A nanobody against a Paeniclostridium DNA packaging protein

A tryptophan on a helix marks the binding site on this putative DNA packaging protein from Paeniclostridium. Around it lie a tyrosine, leucines and several acidic side chains, with a loop close by. All structures and binding effects here are predictions from modelled interfaces, not measurements.

The target sequence, possibly one domain of the protein: MILTLEETKKFLKVDFDDDDEDIQDCIDAAEEYLKDATGKEFTSENKRAKRYCKILVNEWYKDKGLMEEEKRKKRVRFSLQTIMTQLKYGD

The starting nanobody: QVQLQESGGGLVEAGGSLRLSCLGSGLFSALGSMGWFRQAPGKEREFVASISRGGRYTNYADSVKGRFTISRDNAKNTVYLQMSSLKPEDTAVYYCAGSRLFYGRVWGQGTQVTVSS

Predicted starting complex, target first:
Amino acid sequence: MILTLEETKKFLKVDFDDDDEDIQDCIDAAEEYLKDATGKEFTSENKRAKRYCKILVNEWYKDKGLMEEEKRKKRVRFSLQTIMTQLKYGD
Amino acid sequence: QVQLQESGGGLVEAGGSLRLSCLGSGLFSALGSMGWFRQAPGKEREFVASISRGGRYTNYADSVKGRFTISRDNAKNTVYLQMSSLKPEDTAVYYCAGSRLFYGRVWGQGTQVTVSS
Repeated sequence: MILTLEETKKFLKVDFDDDDEDIQDCIDAAEEYLKDATGKEFTSENKRAKRYCKILVNEWYKDKGLMEEEKRKKRVRFSLQTIMTQLKYGD
Repeated sequence: QVQLQESGGGLVEAGGSLRLSCLGSGLFSALGSMGWFRQAPGKEREFVASISRGGRYTNYADSVKGRFTISRDNAKNTVYLQMSSLKPEDTAVYYCAGSRLFYGRVWGQGTQVTVSS
């Protein structure tokens, strides 16, 4: 709905198919997370919703085992909070 | 919100096996990677094993590699730790943990594993 598998693989720079099911699960979970958090449904036409889902999918897919760089996580959290405010109250 | 609850701990003889379970409730689908840590009396909590959200990527502490296996069943909101060839030095409280995007890790309350000689 918001992200396709193919465009998601492109921004993740994944050029193999072995993780397709995992990536699709991340896409589905990101869309459900937005719906639960905002009470709204979005489409690919909403660029902020699309950006939010891309960040969630990137963080979930690239997290290989509780090995995280804290400075990067802080920037990600700030971005997600900012976009969520816009999605709840801006549109 | 996510809550984690461990189970399956107990007393086992050296060389034995035990399977720990970690059941998640609440927004389990928003967790990323998950794992197990342990803490023996008087020691710091230490990493044991981790598994990626999709289950394809695992990591193990050297001290447990080859003896412990982590697995994950997202349909059941559960992570497992299969422990084999247990040693007295594996005695500890075992904690389940999950990665959250916003507030650091979420932790269970722990389950005691005691390995006797």

Residues are numbered sequentially along each chain, without an antibody numbering scheme. Every replacement is in the nanobody, and each candidate is built on and compared with the current lead, initially the starting design.

The first candidate has phenylalanine in place of Ser29 and isoleucine in place of Ala30 in CDR1, with proline in place of Leu101 in CDR3. The bottom line is improved predicted binding, and it becomes the current lead. Where serine only grazed the target, Phe29 lies against its Ala29, Glu32 and Tyr33, plausibly burying more surface. Ile30 keeps alanine's contact with the target's Tyr33 and backbone hydrogen bond to Trp60. Pro101 retains only the target's Leu56 among leucine's partners. The credit cannot be divided among the three.

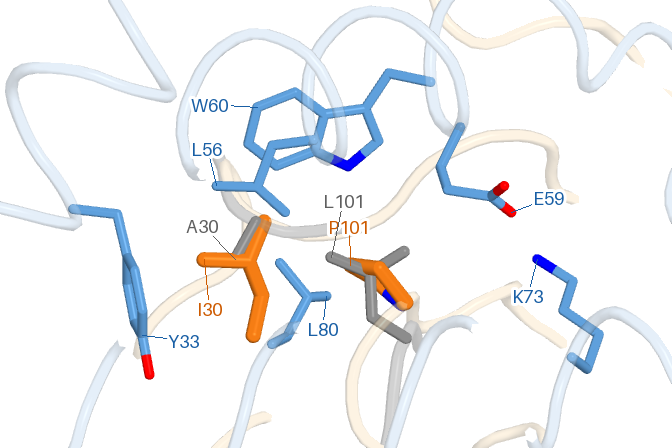
Pro101 and Ile30 near the target's Tyr33, Leu56 and Trp60, with old side chains gray, new ones orange and target residues blue. Here and below, any dashes link polar atoms that lie close in one sampled model; the text goes by what most predictions agree on, which may be fewer bonds.

When serine is introduced in place of Gly35 in CDR1, modelled binding improves, and this becomes the current lead. Neither residue does more than brush the target's loop, so the effect may be indirect: the nanobody's Phe37 shifts from the target's Leu66 to Met67, and its Asn59 gains a hydrogen bond to the backbone of Lys64.

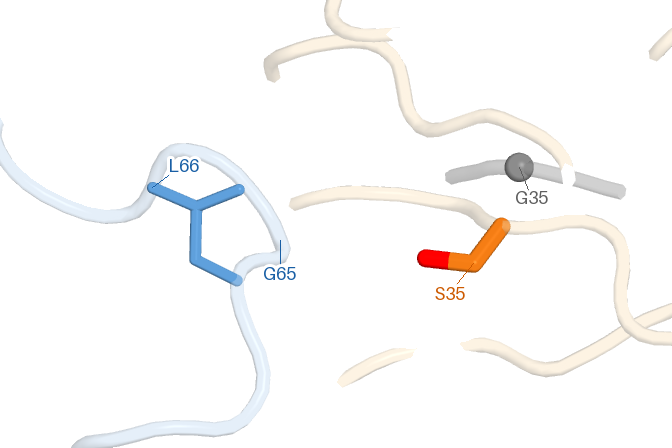
Serine in place of Gly35, beside the target's Gly65 and Leu66.

Predicted binding after restoring serine in place of Phe29 and leucine in place of Pro101 is reduced. Leucine reaches more of the target, adding Tyr33 and Trp60, while serine gives up the ring's packing. At least one of the displaced residues evidently matters, and the current lead keeps both.

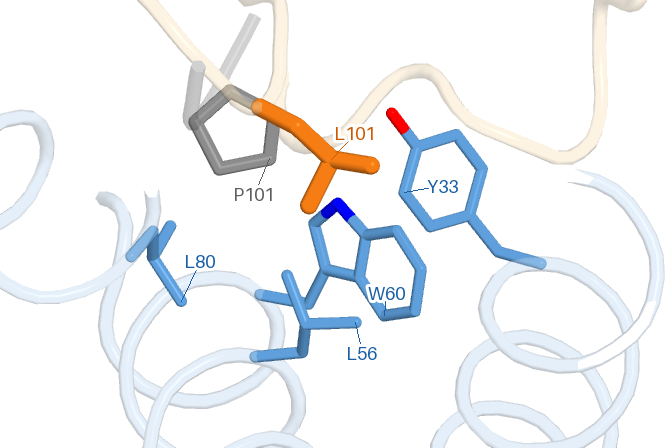
Leucine in place of Pro101, among the target's Tyr33, Leu56, Trp60 and Leu80.

Incorporating phenylalanine in place of Tyr57 in CDR2 is expected to leave affinity about the same. The ring still rests on the target's Lys64 but loses its hydrogen bond and packing with Asp19, which seem to contribute little. Tyrosine stays for now.

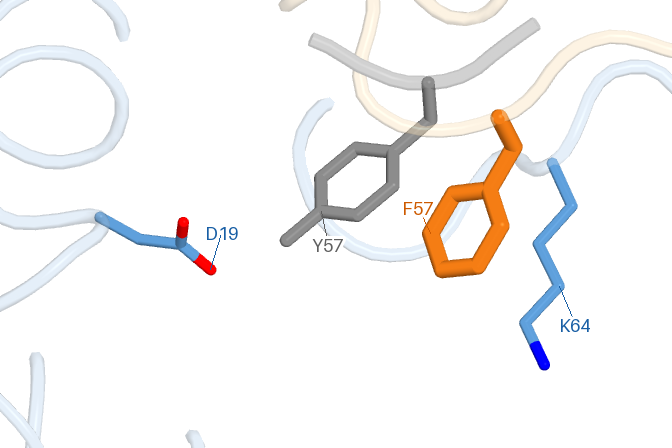
Phenylalanine in place of Tyr57, with the target's Asp19 and Lys64.

For alanine in place of Ser35 and valine in place of Arg56 in CDR2, the predicted verdict is strongly unfavorable. Neither new residue holds a steady contact. Arginine's salt bridge to the target's Asp19 disappears, as do Ile30's contacts with Tyr33 and Trp60. Removing a positive charge beside acidic residues is a plausible cost, though not an isolated one.

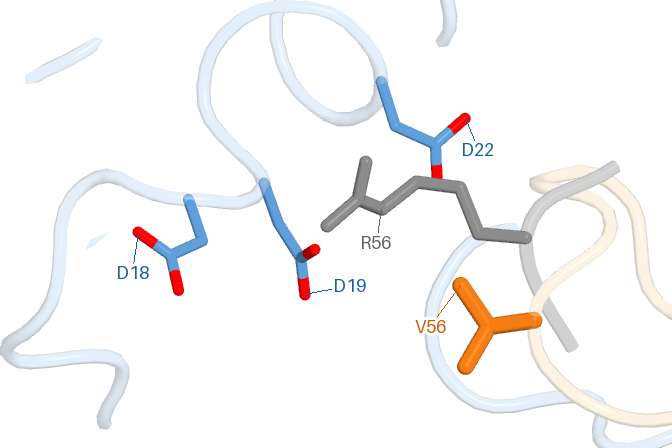
Valine in place of Arg56, facing the target's Asp18, Asp19 and Asp22.

With alanine in place of Phe102, leucine in place of Gly104 and leucine in place of Arg105, all in CDR3, the bottom line is much poorer computed binding. Phe102 lay against the target's Tyr33, Leu56 and Leu80, a hydrophobic surface that alanine cannot cover. Leu104 gains contact with the target's Arg77, while Leu105 forfeits a salt bridge to Glu70. The missing ring is a likely contributor.

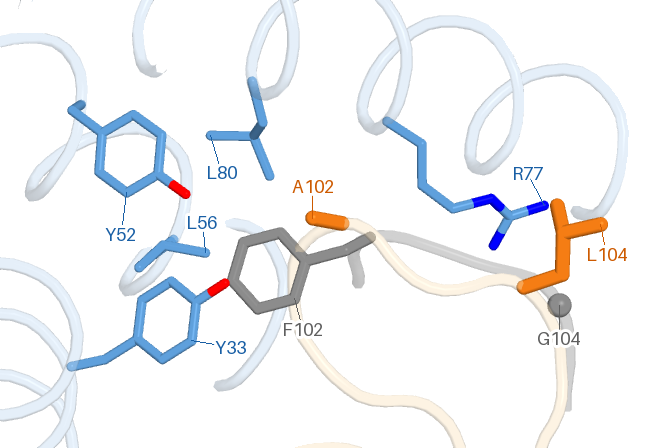
Ala102 and Leu104 near the target's Tyr33, Leu56, Arg77 and Leu80.

When leucine is introduced in place of Gly32 in CDR1, with glutamine in place of Arg105, predicted binding declines sharply. The variant has no reliable pose, so its contacts are unknown. Gly32 sat near the target's Trp60 and Asp63, where a side chain may not fit, and glutamine lacks the charge that paired with Glu70.

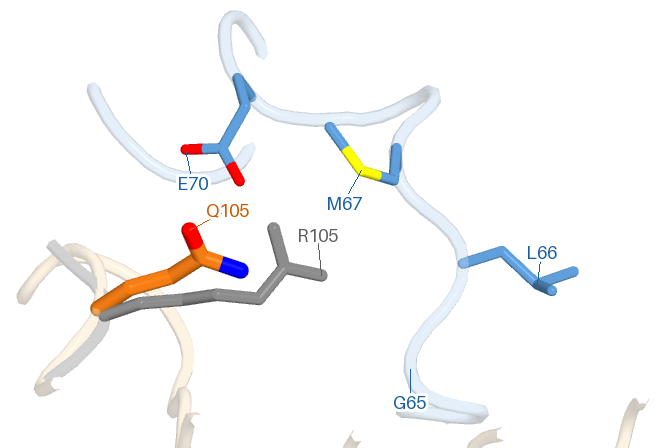
Glutamine in place of Arg105, laid onto the earlier design's pose near the target's Leu66, Met67 and Glu70.

Modelled binding after putting serine in place of Phe29, serine in place of Ile30 and leucine in place of Arg105 is greatly reduced. Ser30 preserves isoleucine's contacts, but Ser29 only skims the helix that phenylalanine covered, and Leu105 has no steady partner. Lost hydrophobic bulk in CDR1 is a reasonable suspect.

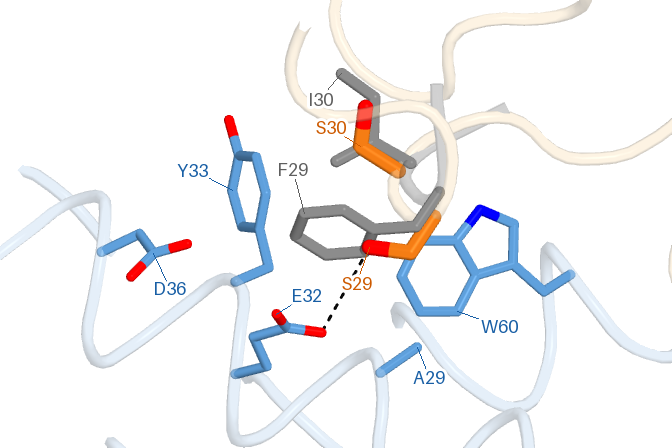
Serines in place of Phe29 and Ile30, near the target's Ala29, Glu32, Tyr33 and Trp60.

Incorporating phenylalanine in place of Leu31, threonine in place of Ser33 and serine in place of Arg56 is expected to reduce affinity severely. No dependable pose emerges. In the current lead, CDR1's Ser33 hydrogen-bonds to the target's Asp63 and the backbone of Gly65, and Leu31 grazes Trp60. Larger residues might crowd this region, while Ser56 cannot make the salt bridge to Asp19.

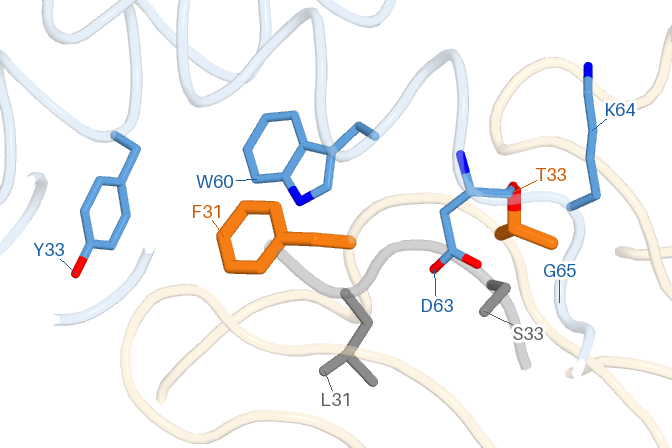
Thr33 and Phe31 beside the target's Trp60, Asp63 and Gly65.

For phenylalanine in place of Ser52 and lysine in place of Arg56, both in CDR2, the computed verdict is strongly unfavorable. Lysine keeps the salt bridge to the target's Asp19, and the new ring touches Asp22, Trp60, Tyr61 and Lys64, which serine did not. However, the nanobody's Ser33 loses its backbone hydrogen bond to Asp63, and Asn59 lets go of the target's loop. The ring may gain contacts by displacing better ones.

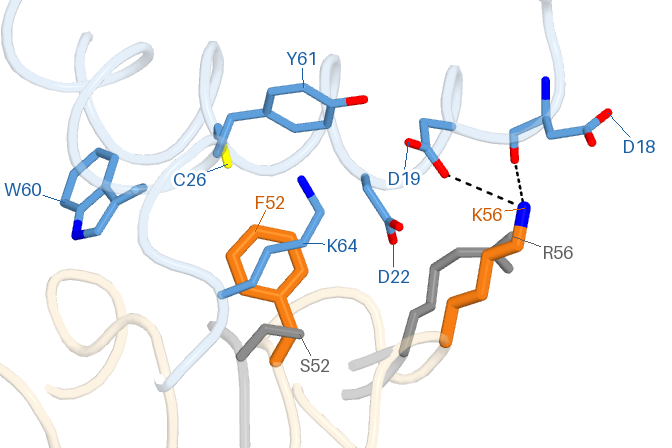
Lys56 and Phe52 among the target's Asp19, Asp22, Trp60, Tyr61 and Lys64.

With lysine in place of Arg53 in CDR2 and leucine in place of Tyr57, the bottom line is far poorer predicted binding. The pose becomes uncertain. Arg53 both paired with the target's Asp25 and lay against Trp60, a double role that may suit its flat guanidinium group better than lysine's amine. The ring resting on the target's Lys64 is also gone.

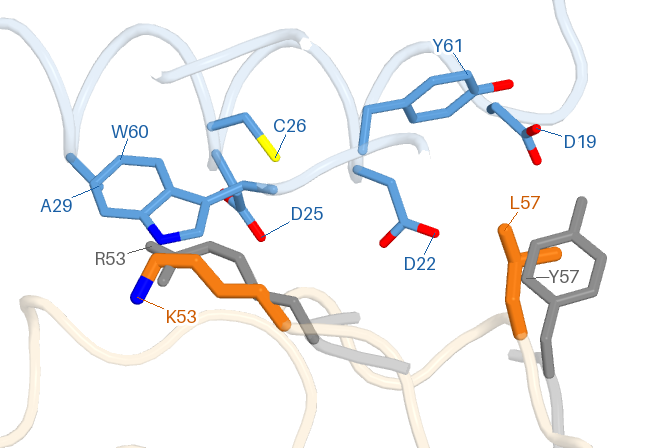
Lys53 and Leu57 near the target's Asp19, Asp25 and Trp60.

When glycine is introduced in place of Arg53, leucine in place of Gly54 and tyrosine in place of Phe102, modelled binding declines steeply. No pose can be trusted. Glycine cannot fill either of arginine's roles, leucine adds bulk near the target's Asp22, and tyrosine brings a hydroxyl to a largely hydrophobic patch. Any could be responsible.

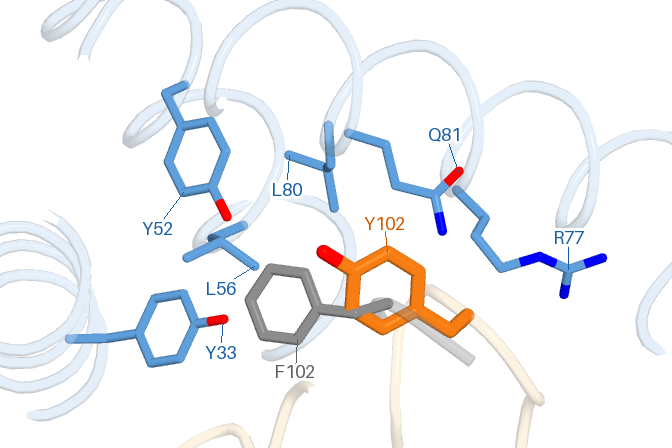
Tyrosine in place of Phe102, by the target's Tyr33, Leu56, Leu80 and Gln81.

Predicted binding after putting phenylalanine in place of Tyr57 and leucine in place of Arg100 in CDR3 is improved, and this becomes the current lead. Phe57 again keeps only the target's Lys64. Since that replacement was neutral alone, the gain points to Leu100 or the pairing. Neither arginine nor leucine steadily touches the target there, so direct contacts do not explain it.

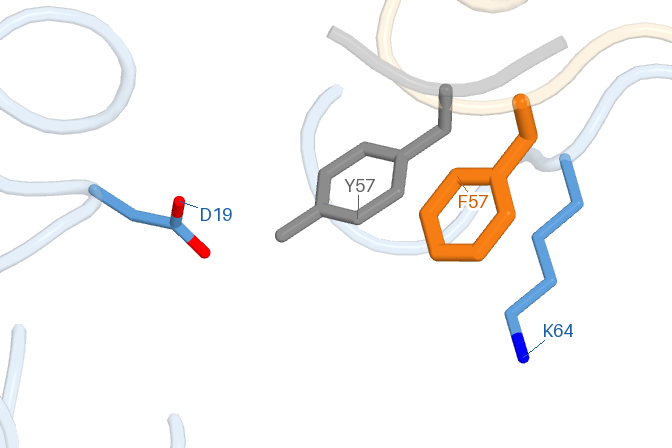
Phenylalanine in place of Tyr57, near the target's Asp19 and Lys64.

Incorporating leucine in place of Arg105 alone is expected to make little difference to affinity, and arginine stays. In this lead it merely grazes the target's Met67, and leucine makes no steady contact. This suggests that the earlier losses involving position 105 owed more to the accompanying replacements, although arginine then had a salt bridge.

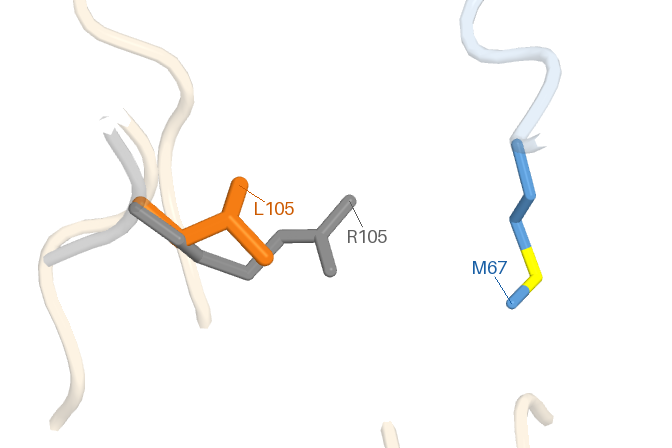
Leucine in place of Arg105, near the target's Met67.

For glutamine in place of Leu31, tyrosine in place of Phe57 and leucine in place of Pro101, the predicted verdict is strongly unfavorable. Tyrosine regains its hydrogen bond to the target's Asp19, while glutamine loses leucine's light touch on Trp60. Leu101 leaves proline's seat on the target's Leu56 and Trp60 for Lys73, Val76 and Leu80, and Phe102 loses its backbone bond to Gln81. Proline may be holding CDR3 in a useful shape.

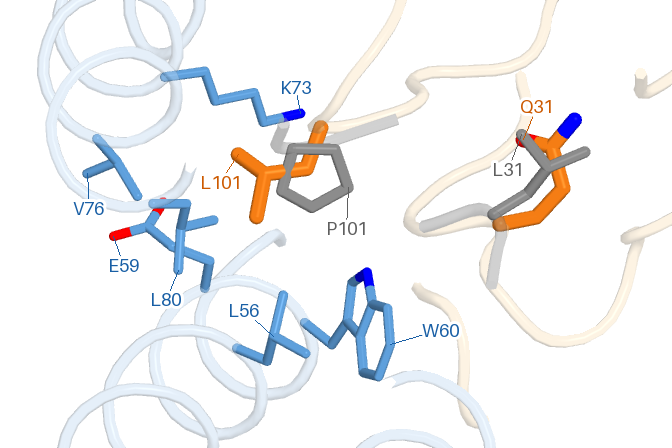
Leu101 and Gln31 with the target's Leu56, Trp60, Lys73, Val76 and Leu80.

With aspartate in place of Arg53, arginine in place of Asn59 and arginine in place of Tyr103, the bottom line is much poorer computed binding. No reliable pose is found. Asp53 would face the like charge of the target's Asp25. Asn59 had bonded to the backbone of the target's Lys64, and Tyr103's backbone to Arg77, so both new arginines might also meet repulsion.

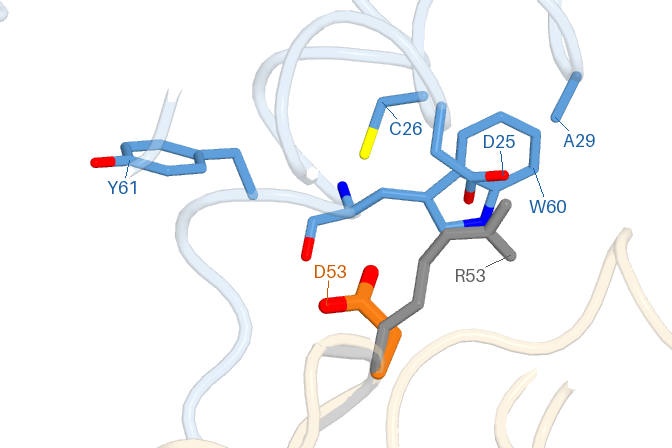
Aspartate in place of Arg53, laid onto the earlier design's pose near the target's Asp25 and Trp60.

The best design overall carries Phe29, Ile30, Ser35, Phe57, Leu100 and Pro101. It is predicted to bind far better than the start, with a confidently modelled interface.

Its sequence: QVQLQESGGGLVEAGGSLRLSCLGSGLFFILGSMSWFRQAPGKEREFVASISRGGRFTNYADSVKGRFTISRDNAKNTVYLQMSSLKPEDTAVYYCAGSLPFYGRVWGQGTQVTVSS

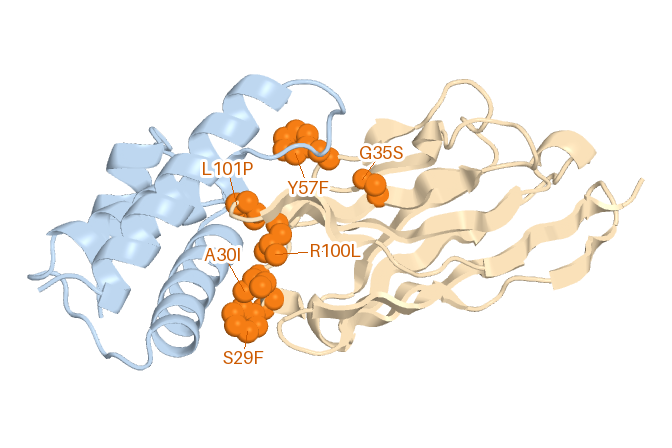
The final complex, with the target pale blue, the nanobody pale orange and side chains that differ from the start as orange spheres.

The predictions favor hydrophobic cover for the target's helices: the nanobody's Phe29 on Ala29 and Glu32, Ile30 on Tyr33, Pro101 on Leu56 and Trp60, and Phe102 on Tyr33 and Leu80. They favor arginines toward the acidic patch, with Arg53 spanning the target's Asp25 and Trp60, and Arg56 pairing with Asp19 and Asp22. Along the target's loop they favor small polar residues, Ser33 bonding to Asp63 and Asn59 to the Lys64 backbone, with a ring at position 57 that needs no hydroxyl. Ser35 and Leu100 appear to help indirectly, and position 105 tolerates leucine. They disfavor added bulk at nanobody positions 31 to 33, 52 and 54, shrinking either phenylalanine on the helices, and replacing Arg53, Arg56 or Pro101, though these cautions all rest on combined replacements.